Q: What is the starting design, and how does it sit?

A: It is a 76-residue minibinder against an S24 family peptidase from Gammaproteobacteria. Every structure and binding effect here is computed, not measured.

Target: MLGTIEDKSPILVDVGITDFVDEGAYVFTWLQHLFVKRVQIHDAEHYLLVSDNKSFEPQKARMEDVHFQAKVLGAWNFRKL

Starting binder: MRIEFSKLSKEEKEKAKENLKEFSEELGKAFEELIKSEKGEEAFAGEAIDSDDKPVLLIIFKVGGQAFAVEVPLSQ

The predicted pose of the binder on its target:
């Protein structure tokens, strides 16, 4: 219990977005692994998967190998439902 | 591959409730109301690599036409 770091904030995602629509953070699968990362267009056939940790180099992925599950819209805001 | 949403186990519901309440009392209350309605209890849970290249348990809930994700750090 000592030294416990607080969990990340909840995020709002749109599970109806299953294609690339613009640069941003997505939930996607690539080579049977699940990711939550920023995705950019690299070229006509590749995405660039970018880490917020500058120690990690961006990964180049073929567009056909990336399957989007949701787009991150932002941090979760309190909202009456 | 597409993620599949399914009904949460009792343990997953309790963990999610605790995480949401720790973040915000209003979030925890909204989650409890959703559970009571017996609708919108569908979720996905799976191991993922987050934006910091760290392993997390990713939990995605469908609530009231919206979806919310919580990342729970995996210790190692």
């Amino acid at each position: 219990m000592l030294g416990t770091i607080e969990d990340k904030s909840p995020i709002l995602v749109d599970v109806g977005i299953t294609d690339f629509v613009d640069e941003g953070a997505y939930v996607f699968t690539w080579l049977q692994h699940l990711f939550v990362k920023r995705v950019q267009i690299h070229d006509a056939e590749h995405y660039l998967l970018v880490s917020d940790n500058k120690s990690f180099e961006p990964q180049k992925a073929r567009m056909e190998d990336v399957h989007f599950q949701a787009k991150v819209l932002g941090a979760w805001n309190f909202r009456k439902l | 591959m597409r993620i599949e949403f399914s009904k949460l186990s009792k343990e997953e519901k309790e963990k999610a409730k605790e995480n949401l309440k720790e973040f915000s009392e209003e979030l925890g209350k909204a989650f409890e109301e959703l559970i009571k309605s017996e609708k919108g209890e569908e979720a996905f849970a799976g191991e993922a690599i987050d934006s910091d290249d760290k392993p997390v348990l990713l939990i995605i809930f469908k609530v009231g036409g919206q979806a919310f994700a919580v990342e729970v750090p995996l210790s190692q």

The binder's first strand pairs backbones with target L34 and V36 through I49. Its third strand pairs with target V13 and I11 through A67 and A69. Its helices cover target S9, P10 and W76, and its acidic side chains meet target K8 and K37.

Q: Round 1 is F5Y/D53S. F5 grazes target V15, while D53 forms a salt bridge with target K37, hydrogen-bonds to target S51 and rests on target F56. What happens?

A: Predicted binding holds level, so the start remains the parent. Y5 still only grazes, while S53 keeps the same partners, hydrogen-bonding to K37. That bond may stand in for the salt bridge.

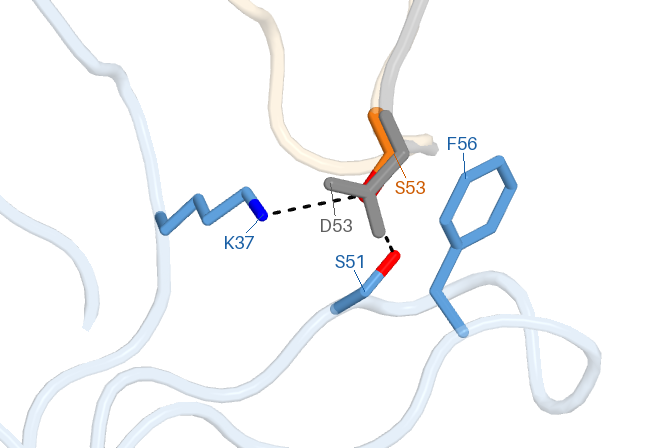
D53S beside target K37, S51 and F56, with the old side chain gray, the new one orange and target residues blue. Throughout, dashed lines are the polar contacts of just the one model drawn; the discussion ignores those that don't recur across predictions.

Q: Round 2 tries D53E/L58K/I60V. D53 bridges to target K37, L58 lies against target L34 and V36, and I60 brushes target V13, V15 and V27.

A: A large predicted loss follows, with no reliable pose. Lysine's charge in a hydrophobic patch is a plausible cause, though it isn't tested alone.

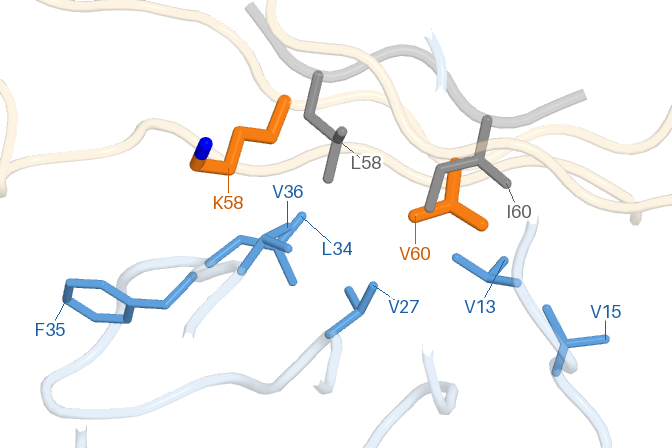
L58K and I60V with target V13, V15, V27, L34 and V36.

Q: Round 3 brings F23H/L34I/A67H. F23 sits on target S9 and P10, binder L34 has no stable target contact, and A67 pairs with target V13, touching it and V15.

A: This is a predicted gain and becomes the parent. H23 keeps those contacts, I34 stays clear, and H67 retains the pairing but packs only against V15. Histidine may suit a partly polar rim, but no substitution can take individual credit.

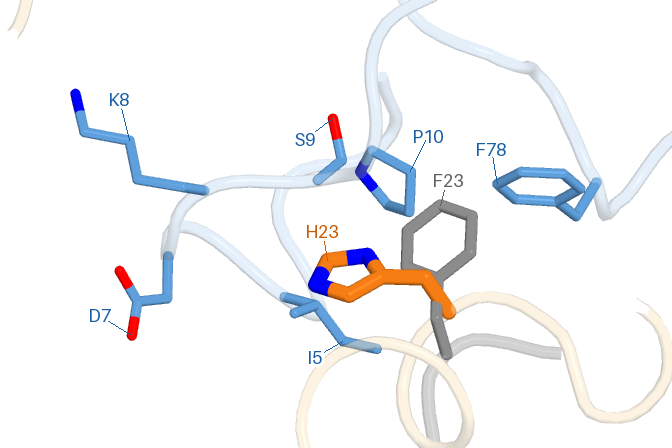
F23H near target D7, K8, S9 and P10.

Q: What about F68W in round 4? F68 nestles against target L12 and W76.

A: The prediction hardly moves, and the parent stays. W68 also reaches target P10 and I11, so there seems to be room for a larger ring but little reward.

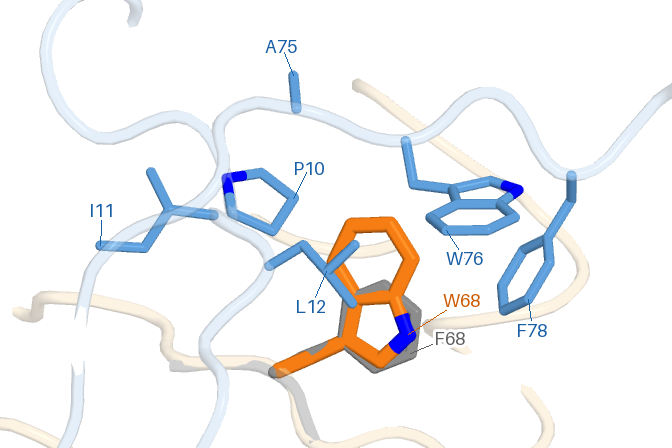
F68W among target P10, I11, L12 and W76.

Q: Round 5 is M1Q. In this parent, M1 leans on target Q32.

A: No change is predicted, so methionine stays. Q1 only skims Q32, while binder N19 meets target D7 and binder S51 hydrogen-bonds to target K8. The terminal contact looks dispensable.

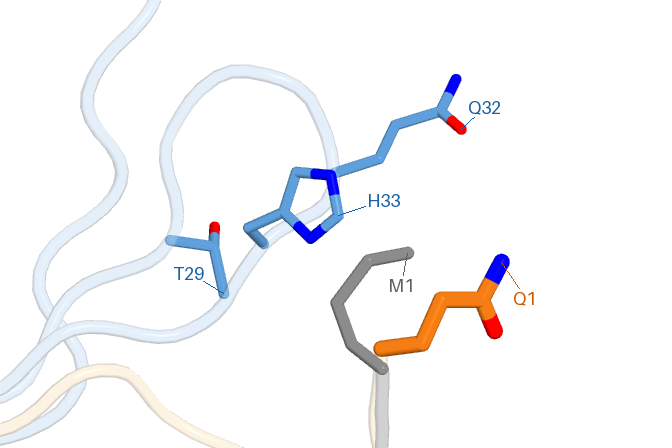
M1Q near target T29, Q32 and H33.

Q: Round 6 combines M1F/E22Q/L58I. M1 touches target Q32, E22 has no lasting contact, and L58 meets target V27, L34 and V36.

A: It ties with the parent in the predictions and is dropped. F1 keeps Q32, Q22 brushes target D7, and I58 loosens its contacts. Position 58 apparently tolerates another hydrophobic shape.

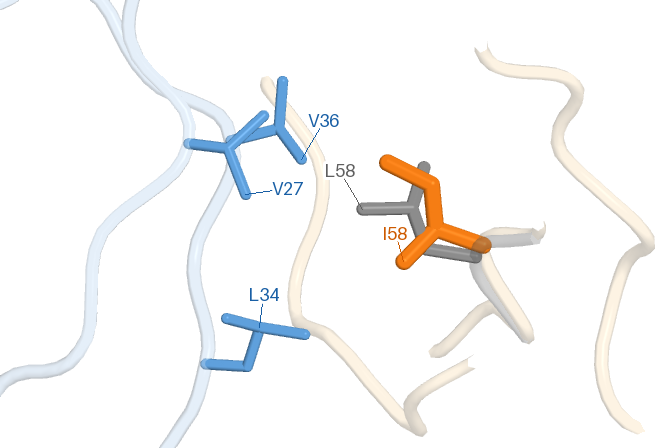
L58I facing target V27, L34 and V36.

Q: Round 7 tries I49L/A69N. I49 pairs with target L34 and V36 and lies against F35; A69 pairs with and touches target I11.

A: The predicted loss is large, and no dependable pose emerges. Leucine and asparagine both favor strands less than isoleucine does, and asparagine adds polarity beside I11. Either substitution could upset the pairing.

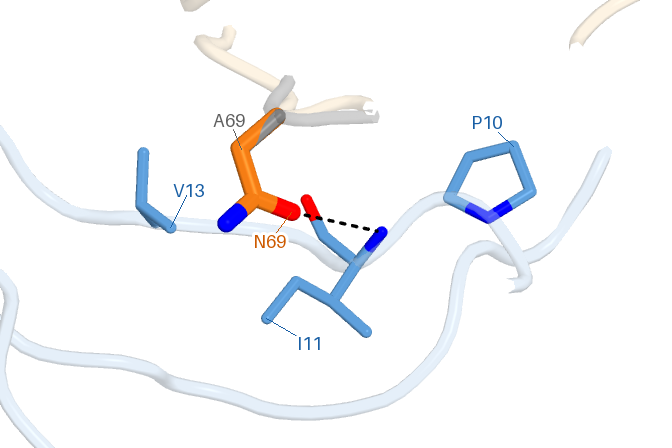
A69N beside target P10, I11 and V13.

Q: In round 8, E22R/G46Y replaces a glutamate with no firm contact and a glycine just within reach of target L34.

A: The pair yields a predicted gain and is carried forward. R22 forms a salt bridge with target D7, and Y46 covers target L34. Binder S51 bonds to target K8, while D50 loses its bridge to K8 and L58 leaves target L34. Charge matching and added hydrophobic cover could both contribute.

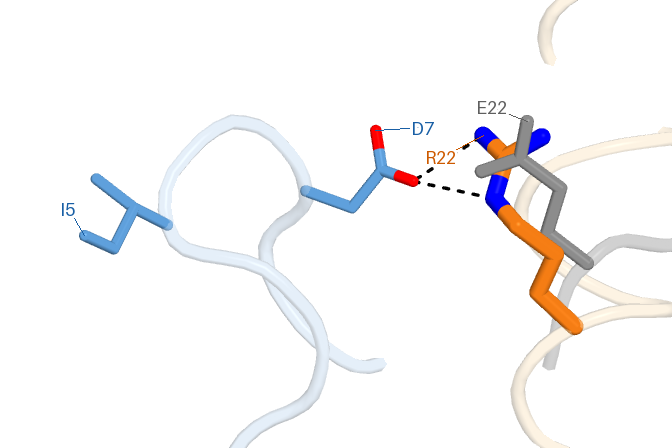
E22R near target I5 and D7.

Q: Round 9 is A48W. The alanine's methyl rests on target L34.

A: That brings a large predicted loss. W48 still touches L34, and Y46 bonds to target Q69, but I49 loses its pairing with target L34 and V36 and its contact with F35. The bulky ring probably pries the strands apart.

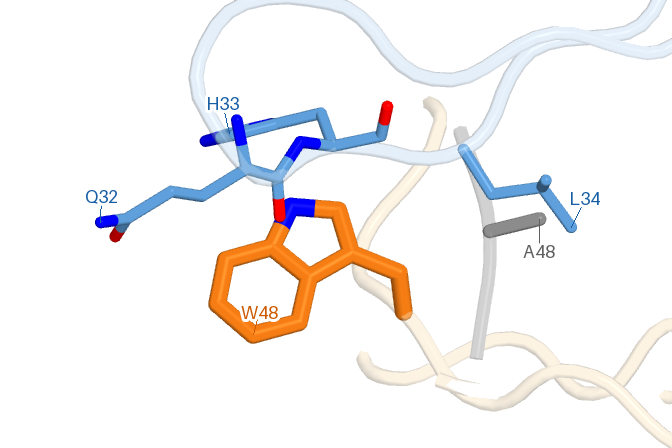
A48W with target Q32, H33 and L34, the old binder overlaid on the new pose.

Q: And E47M in round 10? E47 makes only glancing contact with target L34.

A: Predicted binding is essentially unchanged, and the parent stands. M47 is equally distant, probably too far for its hydrophobicity to matter.

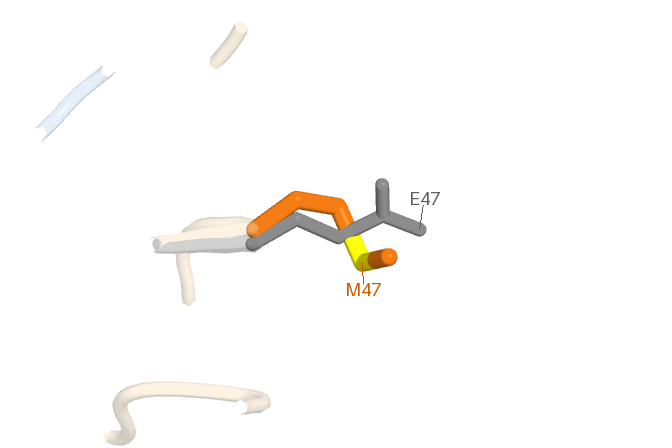
E47M, with no target residue close enough to draw.

Q: Round 11 is D50E. D50 now just grazes target K8, V36 and K37.

A: The outcome is a large predicted loss. E50 forms a salt bridge with K8, but binder I49 and S51 lose their backbone bonds to target V36, and S51 its bond to K8. The longer side chain seems to win its bridge at the pairing's expense.

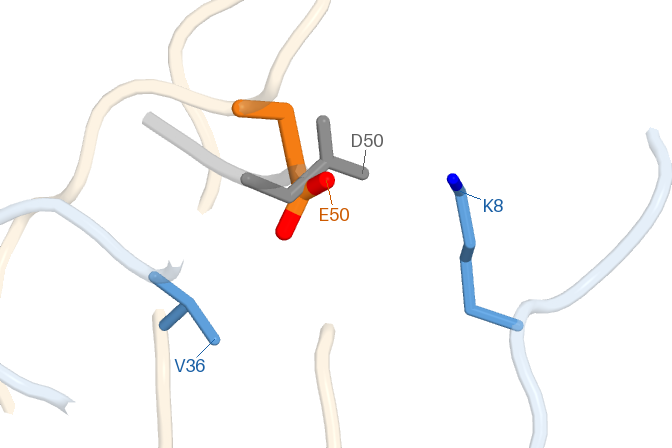
D50E beside target K8 and V36.

Q: Round 12 returns to M1Q. In the current parent, M1 has no persistent target contact.

A: This time there is a predicted gain, and Q1 joins the parent. It makes no persistent contact either, so the contacts don't explain the result.

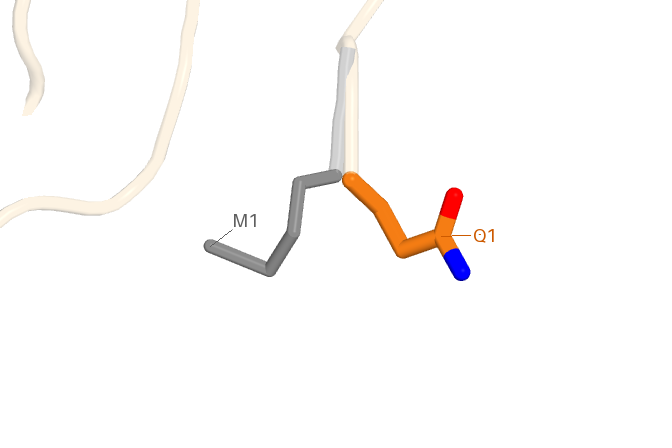
M1Q, with no target residue near enough to show.

Q: Round 13 tries I49Q/A69E. I49 pairs with target L34 and V36 and touches F35, while A69 pairs with target I11.

A: A large loss is predicted. Q49 keeps L34 and F35 but loses the V36 bond, and binder L58 also leaves V36. E69 holds on to I11. Polar groups may fit these hydrophobic surroundings poorly, though again both positions change together.

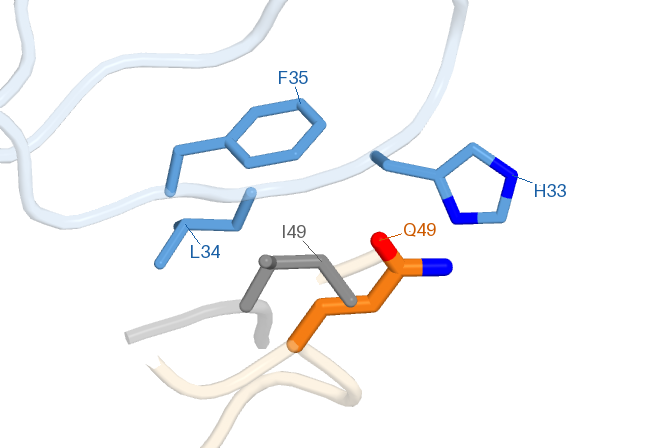
I49Q beside target H33, L34 and F35.

Q: Round 14 is E4P/K17L/F68W. E4 and K17 make no regular target contact; F68 lies on target L12 and W76.

A: Neither gain nor loss is predicted, so none is kept. P4 and L17 stay clear, probably explaining their lack of effect. W68 adds target P10 and I11, and H23 gains a hydrogen bond with target W76 involving the backbone.

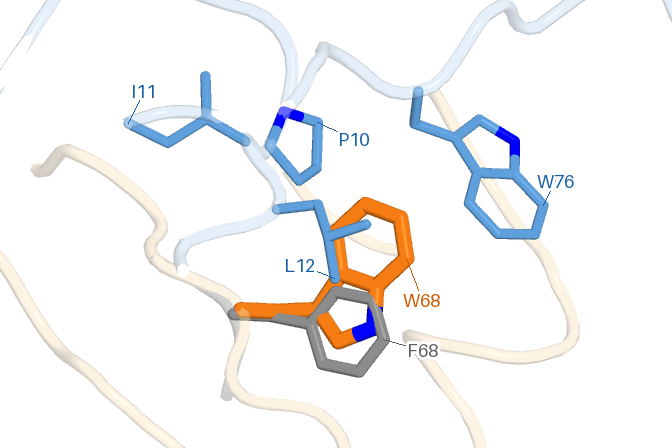
F68W with target P10, I11, L12 and W76.

Q: Round 15 takes F68W alone, from the same seat on target L12 and W76.

A: It comes out level in the predictions, leaving the parent in place. The same additional contacts appear, suggesting that phenylalanine already supplies the useful packing.

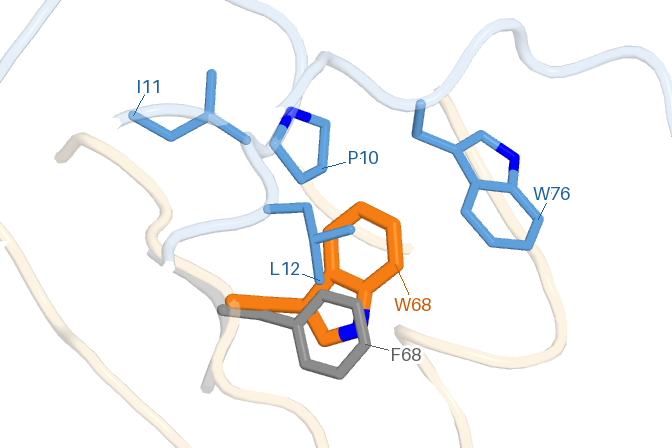
F68W against target P10, I11, L12 and W76.

Q: Round 16 is K15R/F68W. K15 has no settled contact, and F68 still meets target L12 and W76.

A: Again the prediction is flat, and the parent is retained. W68 and H23 repeat their added contacts, while R15 engages nothing steadily, so it likely contributes little.

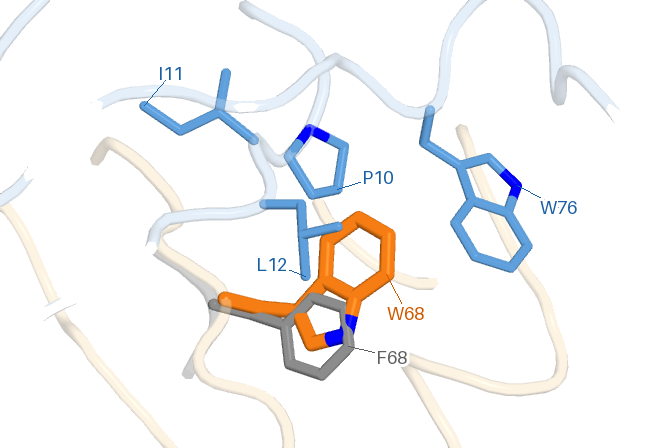
F68W alongside target P10, I11, L12 and W76.

Q: Which design is best overall?

A: The round 12 design, carrying M1Q/E22R/F23H/L34I/G46Y/A67H. It shows a large predicted gain over the start, with a confidently modelled interface.

Final binder: QRIEFSKLSKEEKEKAKENLKRHSEELGKAFEEIIKSEKGEEAFAYEAIDSDDKPVLLIIFKVGGQHFAVEVPLSQ

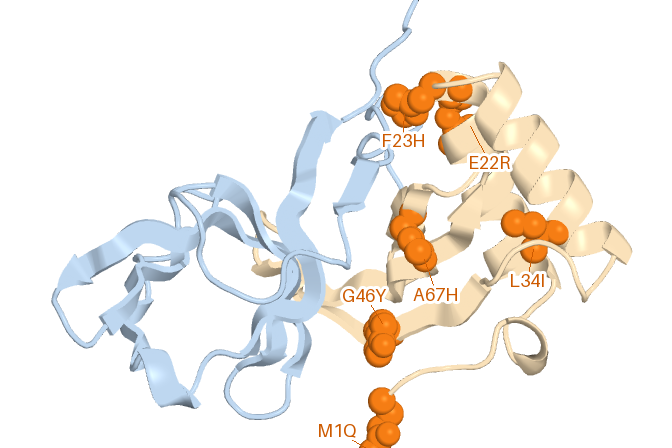
The final complex, target pale blue and binder pale orange, with side chains that differ from the start as orange spheres.

Q: What does this target want from a binder?

A: The predictions favor intact backbone pairing: binder I49 and S51 along target L34 and V36, and binder H67 and A69 along target V13 and I11. They favor a small residue at binder position 48, aspartate at 50, a hydrophobic residue at 58 and an aromatic at 68, where tryptophan offers no advantage. Binder 53 accepts aspartate or serine toward target K37.

R22 opposite target D7 and Y46 over target L34 help as a pair, as do H23, I34 and H67 as a group. Avoid bulk at 48 and lengthening at 50, and be wary of charge at 58 or replacing I49 and A69 together. In these models, extra contacts do not make up for broken strand pairing.